The target is a pyridoxamine 5'-phosphate oxidase N-terminal domain-containing protein from Actinomycetota.

Target sequence: MDLAAARKLFGGLPVVSVATVGPDGAPHVVPLWFVWLEDALYASTRQDGRTWRNAAADPRVSVTIDVGRSWTEIAGVVLEGLAEPFPAEHPSMRGPISAWHEKYRSLLSGHGFGRFAEEVRGLAFLRVVPERIASWDHARG

Starting minibinder: SNRRRLRAARIAKQYLEYAFRLGQEAERRGDGDSAPANIARRILLLPLREGEDFVEKVEEILREN

This is the structural model for those sequences.
């Protein structure tokens, strides 16, 4: 499956699992919110959190998005590539932030939640540029 | 250990997906101030605010409500 097709199939799902390389080469994986734009996948994270610090020191990253309840029903994609951390205030993050707000708007609206800006202190993104893609769809079962 | 981290990551993913579904349901009903909607928003923002102990924080939120 090519990158554009994978983006169309998986980009609307709510969660990406992001693997980064920590000190001594130790793997670290967390689930994050994300938006998948034509240029890159942008995973939201916390500035100066572990995922951020890992990516700043070693840009190698692997990310996966999947669906399904059983081996015969699972489908997914793995993107391997390089990540670059950006604080939300960086000018190049204006587009990703706008897309992120739109994708998750149902969770960001409502009177009891207050202003979204108050809840995004320390918001950051990992910009993941894919270099390799692998996909599976076990529904052929 | 790595096994514990992988299990925690899987559980965290399930909670994020659950929160997303709760928010969509609350928006559809126009009930954005309900307790479930507020719980969903707190869970949504945990990766941005609370760092890597996400599952423990989600469980704390659920116990409070």
């Amino acid at each position: 499956m090519d990158l554009a097709a994978a983006r169309k199939l998986f980009g609307g799902l709510p969660v990406v699992s992001v693997a980064t390389v920590g000190p001594d080469g130790a793997p670290h994986v967390v689930p994050l919110w994300f938006v998948w734009l034509e240029d890159a996948l942008y995973a939201s994270t916390r500035q100066d959190g572990r995922t951020w610090r890992n990516a700043a020191a070693d840009p190698r990253v692997s990310v996966t998005i999947d669906v399904g309840r059983s081996w015969t029903e699972i489908a997914g994609v793995v993107l391997e590539g390089l990540a670059e951390p950006f604080p939300a205030e960086h000018p190049s993050m204006r587009g990703p932030i706008s897309a992120w707000h739109e994708k998750y708007r149902s969770l960001l609206s409502g009177h009891g939640f207050g202003r979204f800006a108050e809840e995004v202190r320390g918001l950051a993104f990992l910009r993941v540029v894919p270099e390799r893609i692998a996909s599976w769809d076990h529904a052929r079962g | 250990s790595n096994r514990r981290r992988l299990r925690a990551a899987r559980i965290a993913k399930q909670y994020l997906e659950y929160a997303f579904r709760l928010g969509q349901e609350a928006e559809r009903r126009g009930d954005g101030d309900s307790a479930p909607a507020n719980i969903a928003r707190r869970i949504l923002l945990l990766p941005l605010r609370e760092g890597e102990d996400f599952v423990e924080k989600v469980e704390e939120i659920l116990r409070e409500n």

All structures and binding effects were computed rather than measured.

## Candidate 1: G23Y, E27Q, D33L

With G23Y and E27Q in the binder's helix 1 and D33L in the following loop, predicted affinity decreased. The mutations added a ring and removed two negative charges, but neither this candidate nor the starting baseline could be placed reliably on the target, so no contact explained the result.

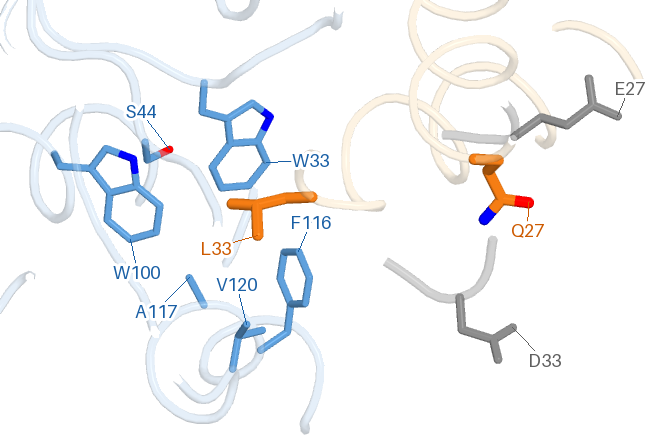
D33L and E27Q near target W33, W100 and F116, with old side chains gray, new ones orange and target residues blue. Only one of the repeated predictions is pictured each time, with dashes for its possible hydrogen bonds; the text follows the consensus of the predictions, so the two can differ.

## Candidate 2: G51Q

The modelled interface deteriorated with G51Q, at the start of the binder's helix 3. A polar side chain replaced a flexible glycine, and the binding mode stayed uncertain.

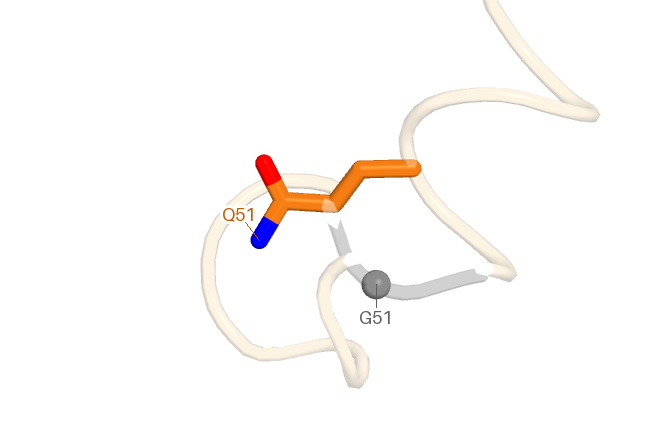
G51Q, with no target residue close enough to draw.

## Candidate 3: L45K

L45K in helix 2 decreased predicted affinity. It traded hydrophobic surface for a positive charge, though neither model established what that side chain faced.

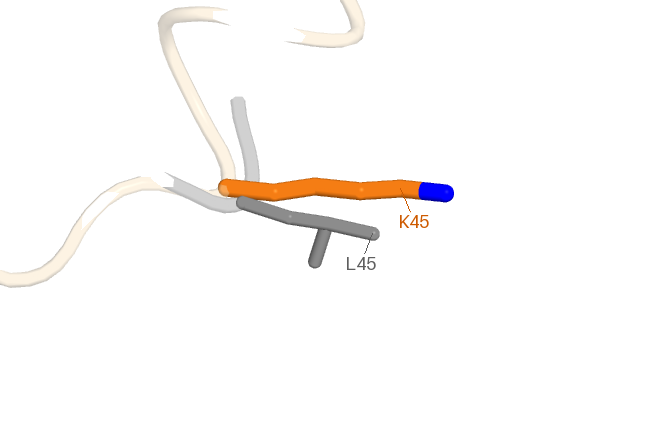
L45K, with no target residue within drawing distance.

## Candidate 4: L44F, L48G

L44F in helix 2 was paired with L48G in the next loop, and the modelled interface deteriorated. One leucine became aromatic and the other lost its side chain. Their effects could not be separated, and there were no dependable contacts to compare.

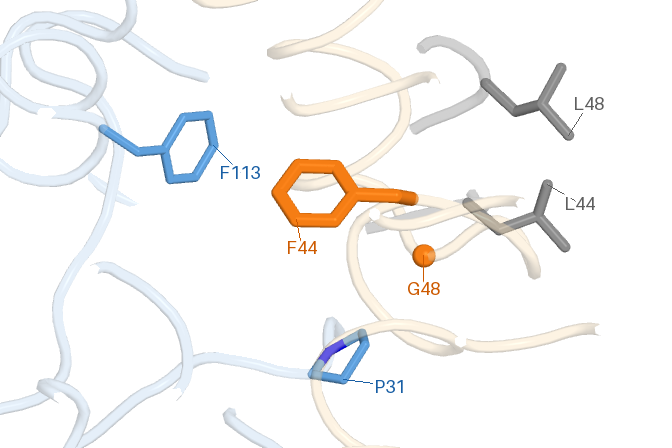
L48G and L44F with target P31 and F113.

## Candidate 5: A9Q, F20L, A40Q

Predicted affinity decreased with A9Q and F20L in helix 1 and A40Q in helix 2. Two alanines became larger and polar and a ring was removed, without the binder settling on a site.

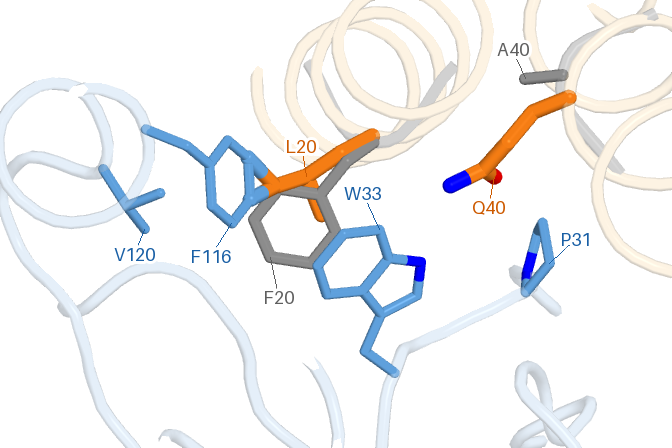
F20L and A40Q beside target P31, W33, F116 and V120.

## Candidate 6: A12E

A12E caused the modelled interface to deteriorate. It put a carboxylate on helix 1 in place of a small nonpolar group, but the placement was too uncertain to show why that mattered.

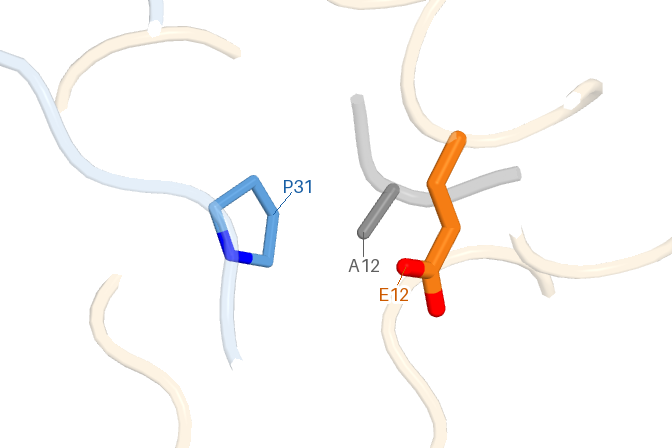
A12E next to target P31.

## Candidate 7: L45I, L48K, E50P

Together, L45I, L48K and E50P decreased predicted affinity. Helix 2 gained a beta-branched residue, while the loop after it gained positive charge and a rigid proline. The binder's position again remained unresolved.

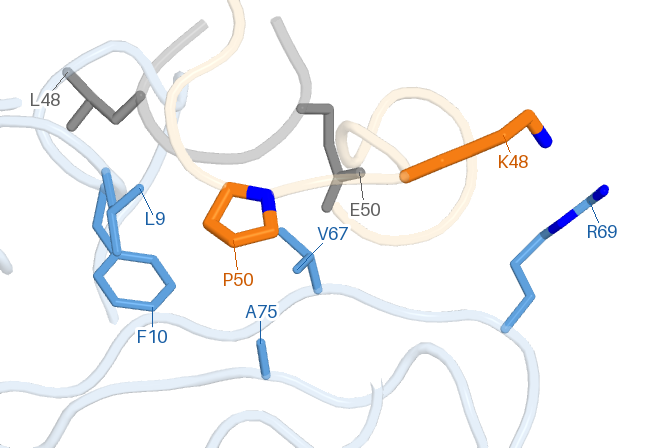
L48K and E50P near target L9, F10, V67 and R69.

## Candidate 8: L44F, L45A

The modelled interface deteriorated when L44F was combined with L45A. This shifted bulk between neighbours on helix 2, with no trustworthy complex to show which change was responsible.

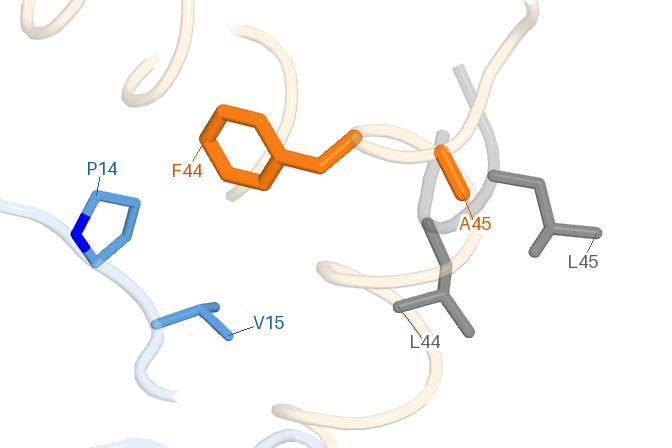
L44F and L45A with target P14 and V15.

## Candidate 9: L45Y

With L45Y alone, predicted affinity decreased. Tyrosine brought a larger, partly polar side chain to helix 2, but its partners on the target could not be assigned.

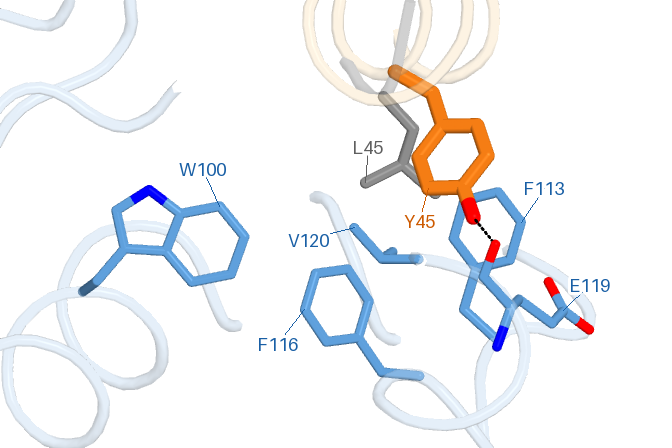
L45Y among target W100, F113, F116 and E119.

## Candidate 10: G51Y

G51Y led the modelled interface to deteriorate. A ring at the start of helix 3 gave no convincing binding mode, and the starting sequence remained the baseline.

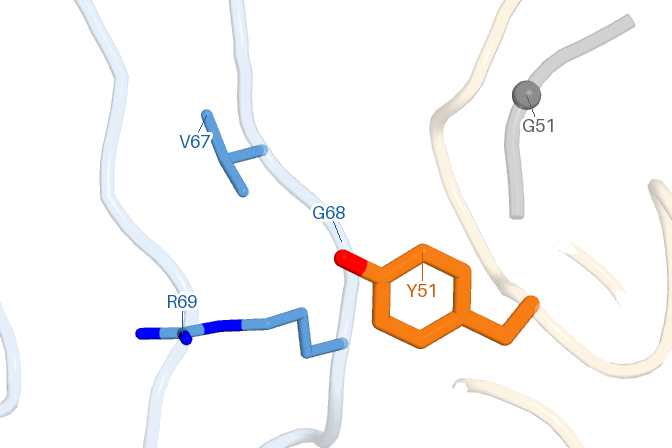
G51Y beside target V67, G68 and R69.

## Candidate 11: D33E, G51P

With D33E in the first loop and G51P in helix 3, predicted affinity increased greatly. The binder now had a well-defined position, yet its E33 made no persistent contact and its P51 only grazed target V29 and V30.

Such light contacts did not account for the gain. Proline restricts the backbone and often suits the start of a helix, so it may have organised this region in a way that glycine, glutamine and tyrosine could not. Neither mutation was tested alone, however, and both entered the baseline.

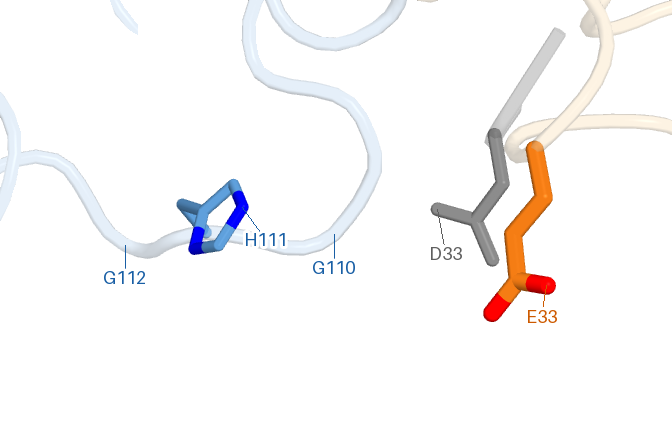
D33E near target G110, H111 and G112.

## Candidate 12: Q14W, A19Y, R41L

The modelled interface deteriorated sharply with Q14W and A19Y in helix 1 and R41L in helix 2. In the baseline, binder R41 had hydrogen-bonded to target S109 and lain against both S109 and H111. Binder A19 had brushed target L107, while Q14 had no lasting partner.

The candidate lost its defined placement. Leucine cannot form arginine's side-chain hydrogen bonds, and tyrosine may have been too large for the alanine's space, but any of the three mutations could have contributed. None was kept.

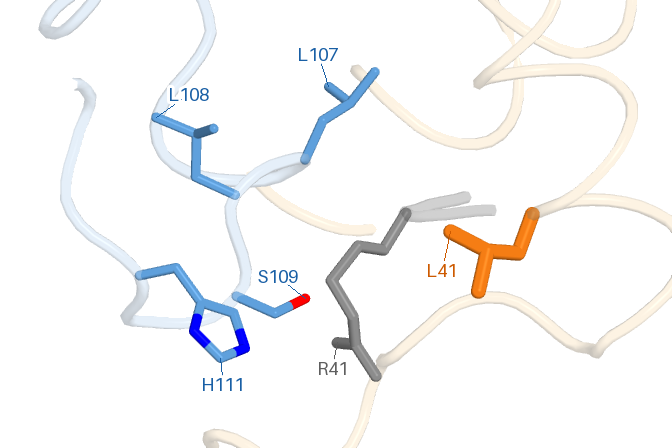
R41L, overlaid on the earlier pose, with target L107, L108, S109 and H111.

## Candidate 13: L44F

On its own, L44F greatly improved the modelled interface and joined the baseline. The leucine on helix 2 had sat among target W33, W100, L107, L108 and F116. Phenylalanine kept all of these neighbours and also reached target Y104, suggesting that the larger, flat ring filled this aromatic and aliphatic pocket more completely.

The same mutation had been present in candidates 4 and 8. There, the accompanying loss of binder L48 or L45, or the lack of a settled binding mode, may have hidden its benefit.

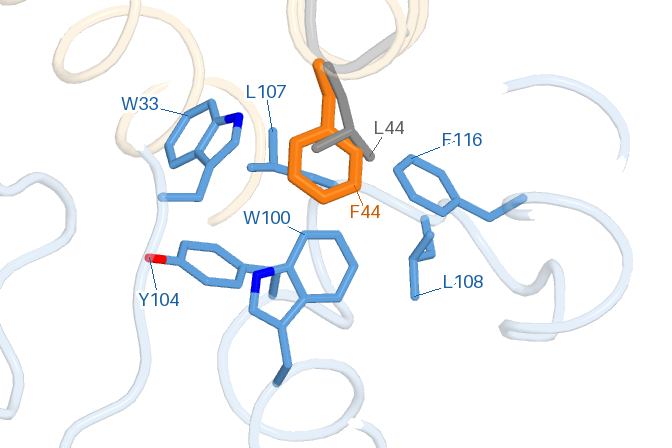
L44F among target W33, W100, Y104, L107, L108 and F116.

## Candidate 14: L16P, E27D, F44A

Predicted affinity decreased steeply with L16P, E27D and F44A, leaving the baseline unchanged. On helix 1, binder L16 had covered target V15, P31 and W33, while E27 had formed a salt bridge with target R105 and rested against S106.

No reliable complex remained. Proline probably disrupted the middle of the helix, aspartate may have been too short for the salt bridge, and alanine would have left the pocket around binder position 44 largely empty. The individual costs were unknown.

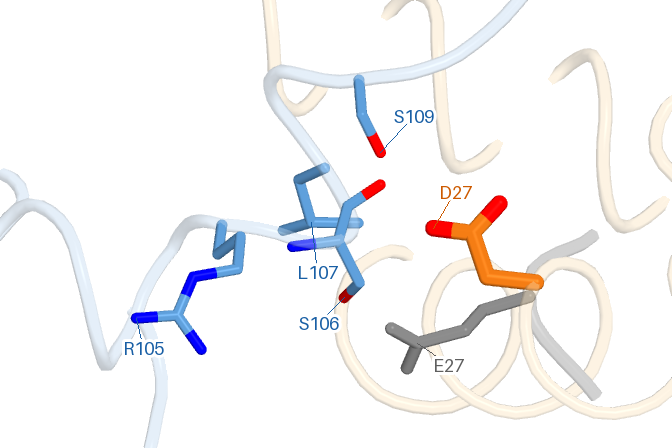
E27D with target R105, S106, L107 and S109.

## Candidate 15: Q14R, L16G, L45F

Under Q14R, L16G and L45F, the modelled interface deteriorated severely. Binder Q14 had only skimmed target R69, but both leucines had been engaged: L16 with target V15, P31 and W33, and L45 with target F116 and, through a backbone hydrogen bond, R46.

The candidate could not be positioned with confidence and was dropped. Glycine plausibly removed hydrophobic packing and loosened helix 1, although crowding by the new ring on helix 2 was also possible.

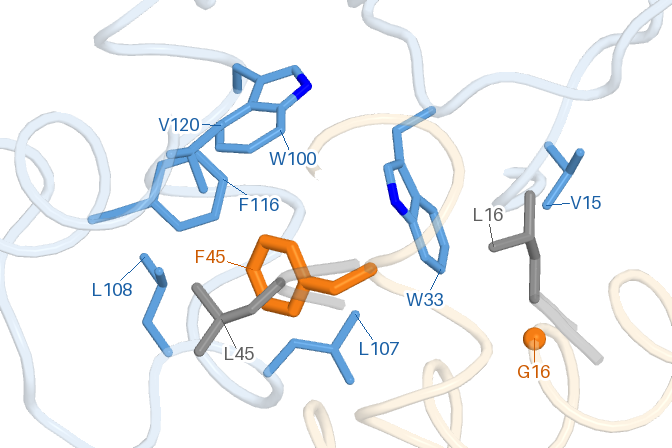
L45F and L16G, overlaid on the earlier pose, with target V15, W33, W100 and F116.

## Candidate 16: L16M, F20V, F54I

Predicted affinity increased with L16M and F20V in helix 1 and F54I in helix 3. The flexible M16 retained target V15, P31 and W33 and extended to L32. Binder V20 kept target P14 but exchanged Y104 for W33 and L107. Binder I54 met target P31, whereas F54 had made no consistent contact.

Other binder residues shifted too. F44 gained a backbone hydrogen bond to target W33 and left target F116, which binder R41 now touched. Binder L45 reached target E119, and binder L48 withdrew from target V30 and P31. The three nonpolar replacements may have allowed a closer fit around target W33, and they entered the baseline as a set.

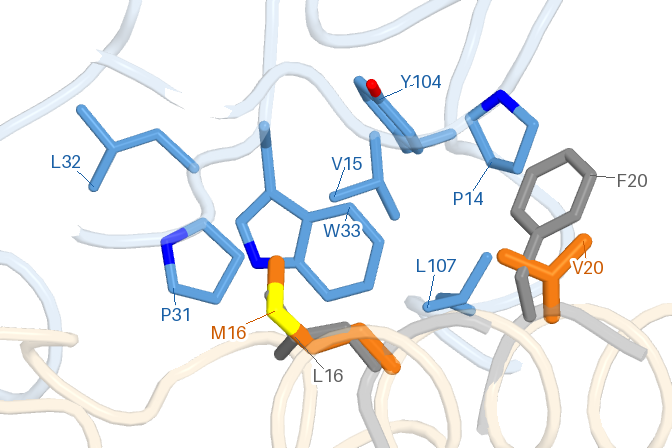
L16M and F20V with target P14, V15, P31, L32, W33, Y104 and L107.

## Candidate 17: F44L

The reversal F44L made the modelled interface deteriorate. Leucine kept the backbone hydrogen bond to target W33 and most of the pocket contacts, but traded target Y104 for F116. Binder R41 moved from target F116 to L108 and a hydrogen bond with H111. The backbone hydrogen bond between binder L45 and target R46 disappeared, as did the salt bridge between binder R49 and target D48.

As in candidate 13, the side chain that reached target Y104 was favoured, consistent with the ring fitting better. F44 stayed in the baseline.

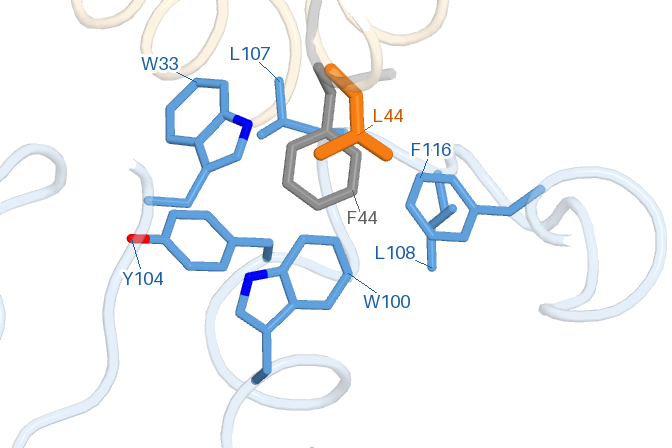
F44L surrounded by target W33, W100, Y104, L107, L108 and F116.

## Candidate 18: A40E, L45K

A40E and L45K, both in helix 2, produced a large decrease in predicted affinity. Binder A40 had lain at the edge of target L107, and binder L45 against target F116 and E119. With both positions charged, the binding mode became uncertain. The cost of placing charges against hydrophobic surface probably outweighed any attraction between the lysine and target E119, and neither mutation was kept.

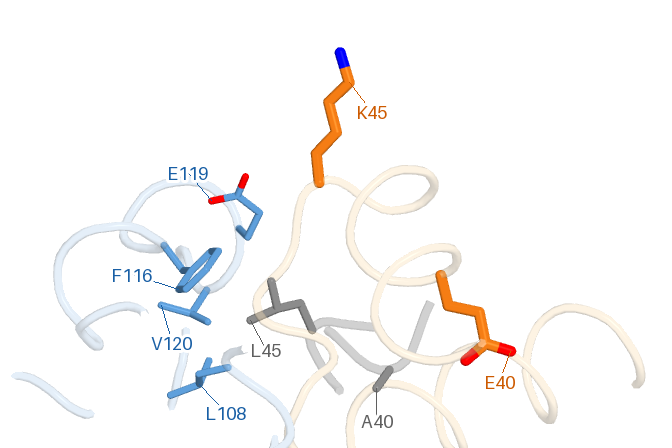
L45K and A40E, overlaid on the earlier pose, with target L108, F116, E119 and V120.

## What the predictions favoured

Candidate 16 was the best overall, with far higher predicted affinity than the start. It carried L16M, F20V, D33E, L44F, G51P and F54I.

Final sequence: SNRRRLRAARIAKQYMEYAVRLGQEAERRGDGESAPANIARRIFLLPLREPEDIVEKVEEILREN

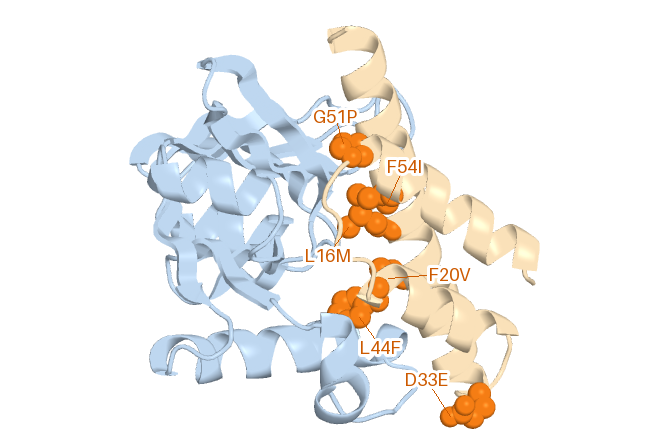
The final complex, with the target pale blue, the binder pale orange and side chains differing from the start as orange spheres.

The predictions favoured a hydrophobic centre around target W33. The clearest preference was for phenylalanine over leucine at binder position 44, in the pocket formed by target W33, W100, Y104, L107 and L108. Nonaromatic, nonpolar side chains at binder positions 16, 20 and 54 were favoured as a group, covering target P14, V15 and P31 to W33. Leucine remained the choice at binder position 45, against target F116, and P51 was favoured jointly with E33.

Polar contacts surrounded this centre. Binder K13, E27, R49 and E50 formed salt bridges with target D66, R105, D48 and R50, respectively. Binder E33 hydrogen-bonded to target H111, and the backbone of binder R41 bonded to that of target L107. None of these was tested in isolation.

The models argued against proline or glycine at binder position 16, a small residue at 44, leucine at 41, and charges at 40 and 45, although most of that evidence came from combined mutations.